Designing a small helical binder for a Clostridium winged helix regulator

Near the start of this target, on its first helix, a phenylalanine offers its greasy ring to anything that docks there. The target is a winged helix-turn-helix transcriptional regulator from Clostridium, a member of a family that typically binds DNA. The binder is a 68-residue minibinder, and its starting version already reached that ring. These are the two chains.

Target: MSNTTEILVSASMFGKLYSKMIMEVADKYSMNKVEVDILLFLNNNPKYDTAKDIVELRGIAKSYVSKSVDKLVAKNFLSIHADKEDRRVIHLKVENLAGEVIKEALEAQRKYVDTIYNGISKEEEEVLKEIVNKMLSNIKKEL

Starting design: SEKDEEIVKRLQLIILARFAIAPPKSPSFGGIEFIERQIEKFISIVQKNEDNPKQQIKELEELLKELV

Modelled complex:
């Protein structure tokens, strides 16, 4: 396998595992994955509460965000309101009914991390973090 | 050149290792929920620039700035 192919496969494995774990939550609640992604985004990033923020920062296509927001509003998991100064800006608020889905999605995020570090000691994890941080520091000096 | 190819390999490995570190602490990277977006960007850069190491180096360095 070429070095390029190996790197691409390795990188994609992280995304596949994360997606699988979020999808398990979505399936349990008869939701699509993007609905869960939106709830996690809003819960974990409270200063970013617009549909535009989700599109730009989470990188989900505008049509998928719009459809999923509509479904979440229909379930009373989200409410929407227009910005007072720019009515084209749509603000989103997570409602209490979404609490159990969000709790399970947060647990899925923790399970993702736990799975990656299975069989890796706390000491090994700290060494990895130190090595990566040193590399980033060296790169920053040249940027 | 062989030098450029070695630099590409090292940048790819550093970025891949950064994906293993969770949760991220960088204001630019955000939390673990952003990992899919950053992986998609990485894959696109590598695939698009497979035959152009100098351009790949430039784009990988820009991605690293987002991850810091």

The phenylalanine is the target's F14. In the starting design the binder's L16, F19, A20 and I39 surrounded it, and nearby the target's I7, L8 and A11 extended the oily patch. At the other end of the interface the surface turned polar and charged: the binder's E33 hydrogen-bonded to the target's N44, N45 and Q109, while its E36 formed salt bridges with the target's K33 and R58. Each trial below changed a few binder residues at once, starting from the best version so far, called the working design. Everything here, structures and binding outcomes alike, was computed from predicted interfaces; nothing was measured in a lab.

The first trial combined L13W and E33W, both on helices of the binder. The modelled interaction got weaker. W13 gained a hydrogen bond to the target's N3 and rested against E6 and I7, but W33 kept no steady contact where E33 had bonded to N44, N45 and Q109. The likely cost was swapping a charged, hydrogen-bonding side chain for a bulky, mostly nonpolar one beside polar residues. The working design stayed as it was.

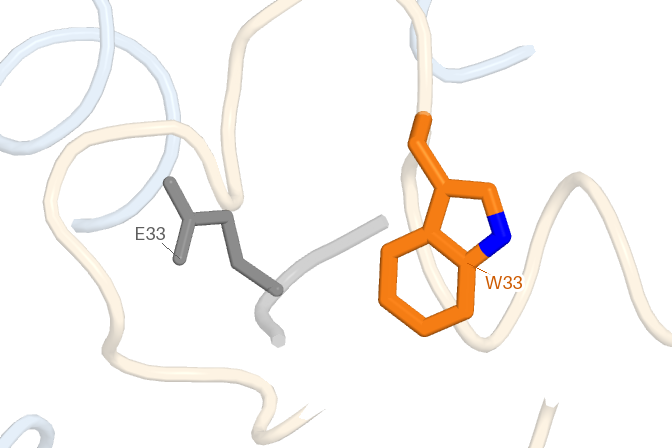
Close-up of E33W, old side chain gray and new one orange, with the old binder laid onto the new pose; any target residues would be blue, but none is close enough to be drawn. Only one of the repeated predictions is pictured each time, with dashes for its possible hydrogen bonds; the description keeps to bonds found in a majority of the models.

Next came A22L, E33K, I43A and L64R together. The mutant was predicted to destabilize the complex by a wide margin. K33 held on to the target's N45 but lost N44, Q109 and the backbone hydrogen bond to R58. A43 merely grazed L8, where I43 had covered L8 and S12, and R64 sat near the like-charged K140. L22 did gain contact with V113. Losing the acid at 33 may have contributed, but four mutations moved together and the blame can't be divided. The set was dropped.

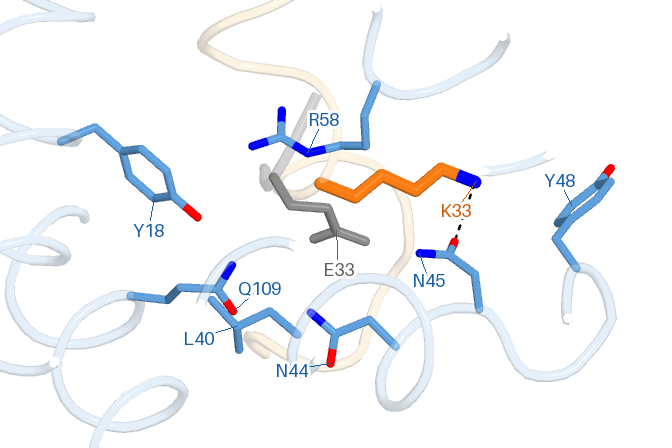
Close-up of E33K near the target's N44, N45, R58 and Q109.

L13E and P23A were then tried on the unchanged working design. The modelled interface stayed about as good as before. L13 had rested against the target's I7, and E13 made no steady contact at all; A23, in a loop, only brushed Y112. Losing a single oily contact at the edge of a broad interface was perhaps too small a change to register. With no gain, the mutations weren't kept.

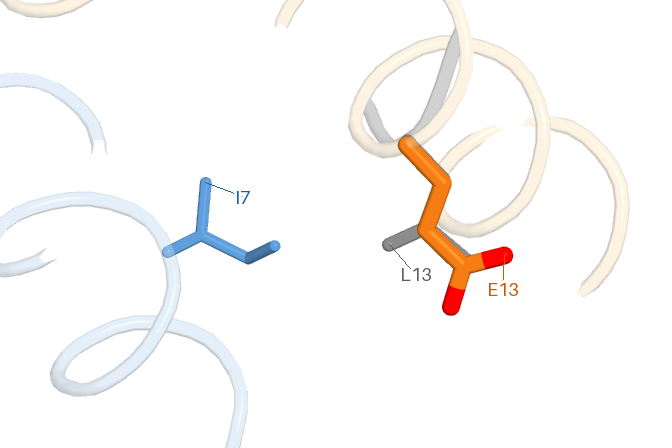
Close-up of L13E beside the target's I7.

P27Q and G31K came next, at two positions with no steady target contact before or after. The predicted outcome was essentially unchanged. The binder's F29 picked up the target's L57, while I14 and L64 both let go of I139. Nothing in those contacts points to a clear net effect, and the working design carried on without either mutation.

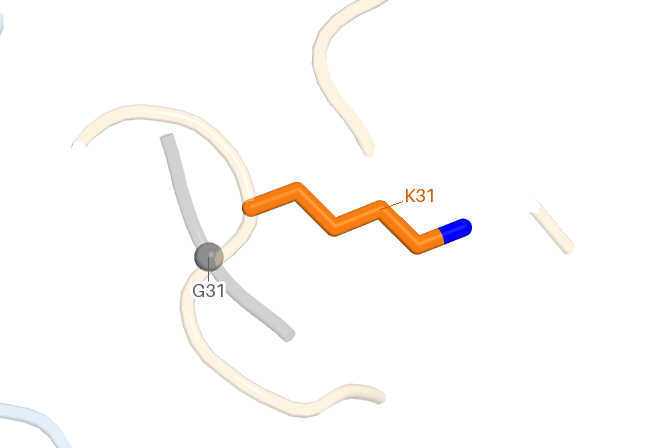
Close-up of G31K, with no target residue close enough to be drawn.

The following trial paired L13M with E36K. The modelled interaction became far weaker. M13 just skimmed the target's I7. E36 had bridged the target's K33 and R58; K36 still lay against Y18 but now faced those two positive residues with a positive charge of its own. That repulsion is the likeliest reason, since losing the contact at 13 had made little difference in an earlier pairing. The working design was unchanged.

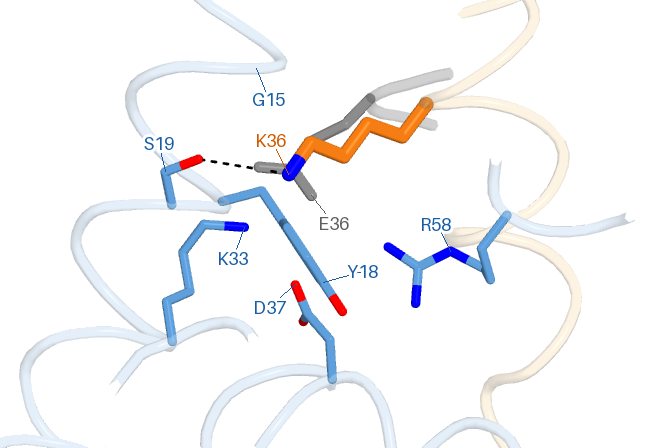
Close-up of E36K near the target's Y18, K33, D37 and R58.

A20L and I39Y both fell around the phenylalanine patch. The modelled interface deteriorated sharply. L20 kept A20's contact with F14 and its backbone hydrogen bond to Y117. Y39, however, left A11 and F14 and settled against G15. Tyrosine is larger and more polar than isoleucine, so it may have fitted this oily spot poorly, though A20L could have played a part. Neither mutation was carried forward.

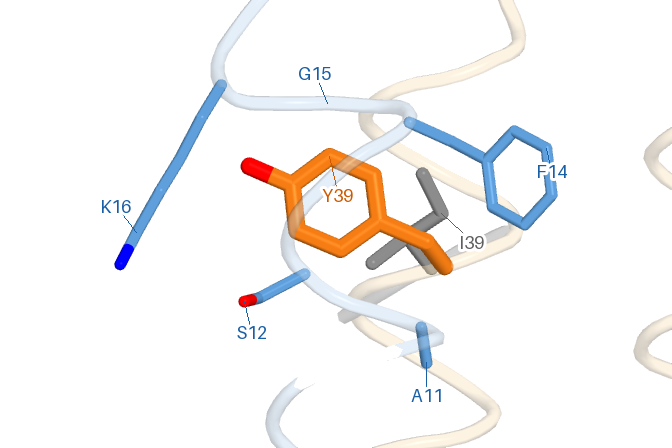
Close-up of I39Y near the target's A11, F14 and G15.

L16E and E36V were tried together. The pair was predicted to destabilize the complex badly. The model gave no trustworthy placement for this variant, so its new contacts can't be read. What is known is what stood there before: L16 against the target's S10, A11 and F14, and E36 bridging K33 and R58. One mutation put a charge into an oily patch and the other removed a charge facing two positive residues, and either could have hurt. The working design stayed put.

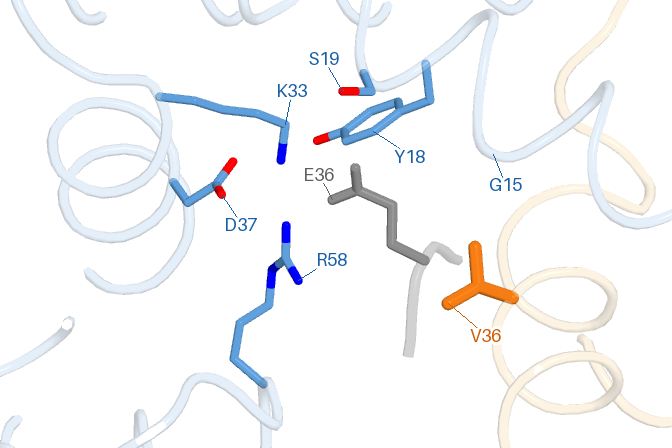
Close-up of E36V laid onto the earlier design's pose, near the target's Y18, K33 and R58.

Four mutations followed: E33L, E50R, L64E and V68I. Again the modelled interaction weakened greatly, and again the predicted pose was too uncertain to read. In the working design, E33 bonded to the target's N44, N45 and Q109, L64 covered L136 and I139, and V68 also touched L136, while E50 only brushed T4. Leucine can't replace the hydrogen bonds of E33, and a charge at 64 would face oily neighbors, but the trial can't separate these effects. The set was rejected.

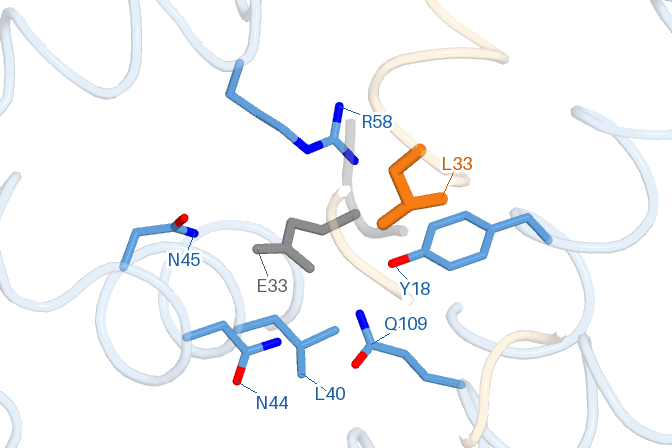
Close-up of E33L laid onto the earlier design's pose, near the target's N44, N45, R58 and Q109.

V8A came together with P27Q, the latter seen once before alongside G31K. The modelled interface improved, and both mutations were carried forward. Neither residue made steady contact with the target before or after. The visible gains lay elsewhere in the binder: L16 reached the target's I7, F19 reached A11, and A22 reached V113. Why these two changes would bring that about isn't clear from the contacts.

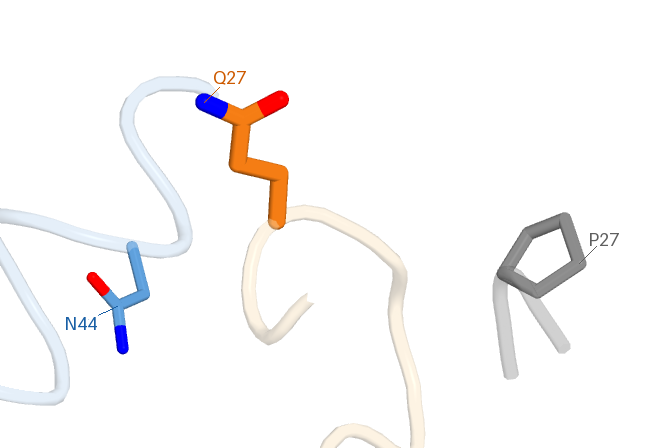
Close-up of P27Q near the target's N44, with the old binder laid onto the new pose.

From this new working design, L16Q, A22W, Q27V and Q47W were made at once. The complex was predicted to be strongly destabilized. Q16 hydrogen-bonded to the target's S10 and to the backbone of A11, but it no longer touched F14. W22 lost both V113 and the backbone hydrogen bond to Y117. V27 grazed N44, and W47 stayed on L8 as Q47 had. A polar side chain among oily neighbors probably suited position 16 poorly, though W22 may share the blame. All four were discarded.

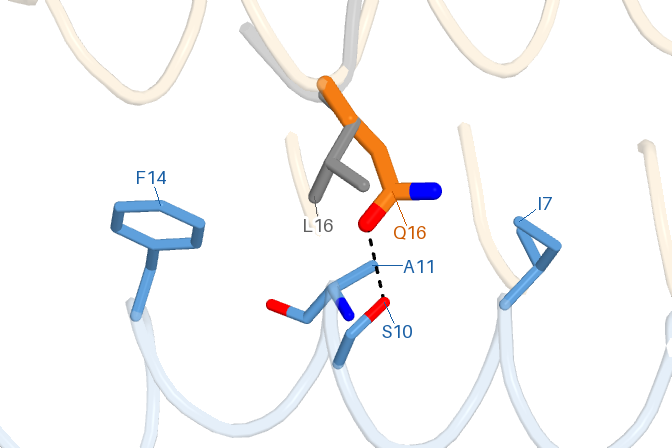
Close-up of L16Q near the target's I7, S10, A11 and F14.

I14M and A17V swapped oily side chains for other oily ones on the first helix. The predicted result was much the same as before. M14 kept I14's contacts with the target's M135 and I139, and V17 rested on L128, where A17 had only grazed V132. Elsewhere, the binder's Q47 lost L8 and E61 lost L143. Similar chemistry giving a similar result is no surprise, and the working design was left alone.

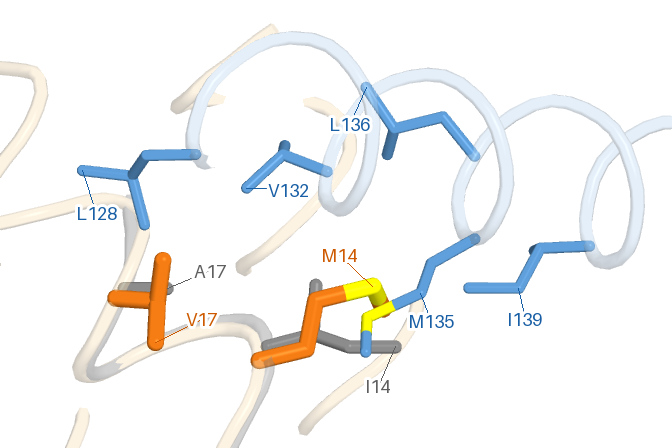
Close-up of I14M and A17V near the target's L128, V132, M135 and I139.

A20R was joined by F34I. The modelled interface became far worse. R20 kept A20's listed contacts, F14 and the backbone hydrogen bond to Y117. F34 had filled a pocket of the target's F41, N45, L57 and R58; I34 only skimmed L57 and R58. The smaller side chain, lacking an aromatic ring, probably left much of that surface uncovered, though the arginine can't be cleared. Both were dropped.

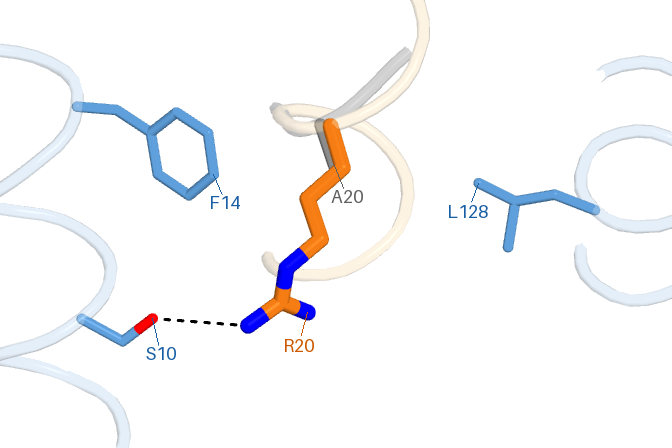
Close-up of A20R near the target's S10, F14 and L128.

L16I, Q27G, S28A and I32Y were the next set. The modelled interaction got weaker. I16 kept the target's I7 and A11 but lost S10 and F14. G27 and A28 merely brushed N45. Y32 held Q109 and Y112 and gained V113, but gave up Y18. The lost contact with F14 may matter most, though the trial can't isolate it. The working design stood.

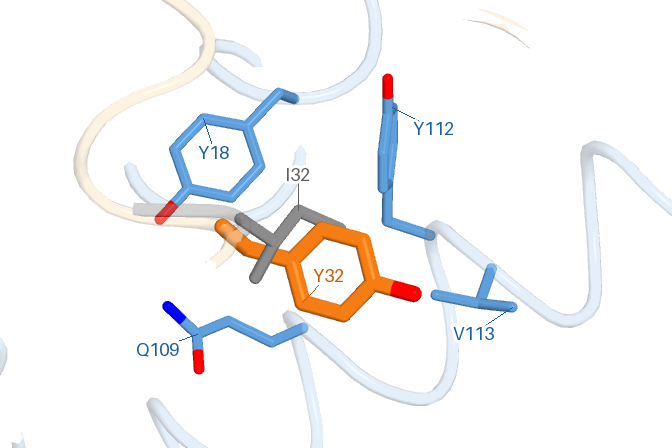
Close-up of I32Y near the target's Y18, Q109, Y112 and V113.

K9L, R10Q, I32L and K65E were tried as a group. The complex was predicted to be more stable, and all four joined the working design. L9 gave up a hydrogen bond to the backbone of the target's S2, along with contact with I7, and lay on N3 instead. Q10 newly touched I139. L32 kept Q109 and Y112 but not Y18, and E65 touched nothing steadily. Elsewhere, the binder's K3 formed a salt bridge with the target's E142, Q12 reached T4 and I14 reached L136. The contacts don't show which mutation helped.

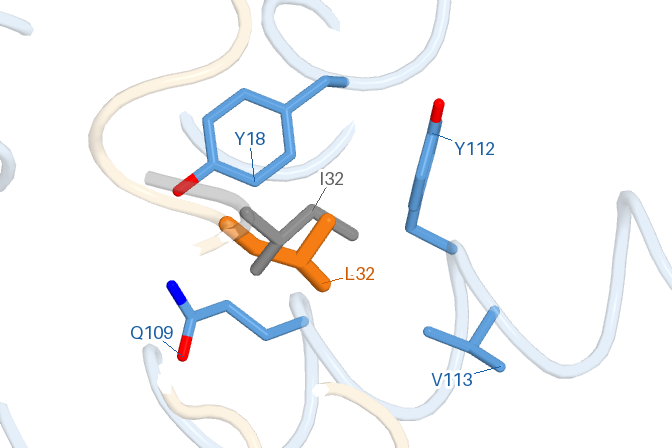
Close-up of I32L near the target's Y18, Q109, Y112 and V113.

I7Y and I39V were then made on that updated design. The modelled interface neither improved nor worsened noticeably. Y7 left the target's L143 and grazed I139. V39 kept A11 but let go of F14, and the K3 salt bridge to E142 disappeared, while L64 gained I139. Valine is nearly as oily as isoleucine, which may be why position 39 tolerated it. The two weren't kept.

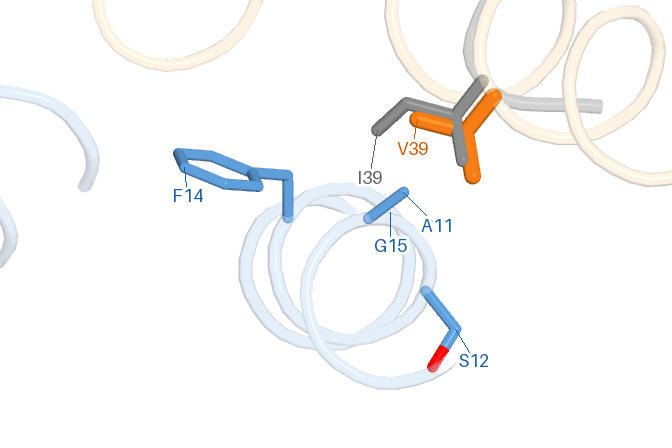
Close-up of I39V near the target's A11, F14 and G15.

A17S and E33D closed the series. The predicted outcome was about level with the working design. S17 barely grazed the target's V132. D33 kept E33's hydrogen bonds to N44 and N45 and its backbone hydrogen bond to R58, and added one to Q109. Aspartate carries the same charge on a shorter side chain, which fits the unchanged result. The mutations weren't adopted.

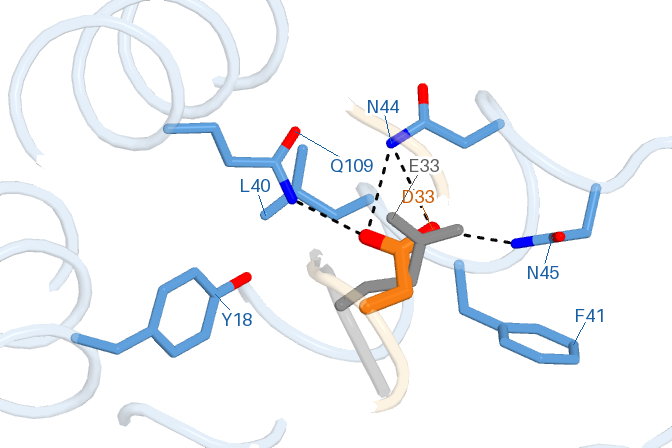
Close-up of E33D near the target's N44, N45 and Q109.

The best design overall was therefore the one holding V8A, K9L, R10Q, P27Q, I32L and K65E, which was predicted to bind better than the start.

Final design: SEKDEEIALQLQLIILARFAIAPPKSQSFGGLEFIERQIEKFISIVQKNEDNPKQQIKELEELLEELV

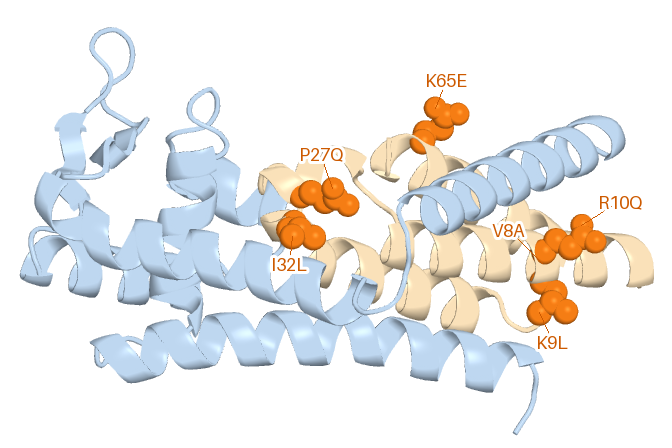
The whole final complex, target pale blue and binder pale orange, with the side chains that differ from the start shown as orange spheres.

What does this target want from a binder? The predictions favor an oily core around the target's F14, A11 and I7. Leucine at 16 looked best: glutamate, glutamine and even isoleucine all came in weaker sets, though never alone. Position 39 seems to want a compact oily residue, since valine held level while tyrosine appeared in a much weaker pair. Phenylalanine at 34 is worth keeping over the target's F41 and L57, on the evidence of one paired trial.

At the polar end, position 33 calls for an acid. Aspartate matched glutamate, while tryptophan, lysine and leucine all appeared in weaker variants. Position 36 also favors glutamate, facing the target's K33 and R58; lysine and valine there both came with large predicted losses.

Other lessons are softer. Charges at 64 and bulkier residues at 20 or 22 appeared only in much weaker sets, so they're best avoided, although their own share is unknown. Leucine at 32 came with a gain and tyrosine with a loss, again in company. Positions 13, 14 and 17 look forgiving, so they're poor places to expect large gains. Finally, three of the six retained mutations make no steady contact with the target, a reminder that contacts alone don't explain every predicted improvement.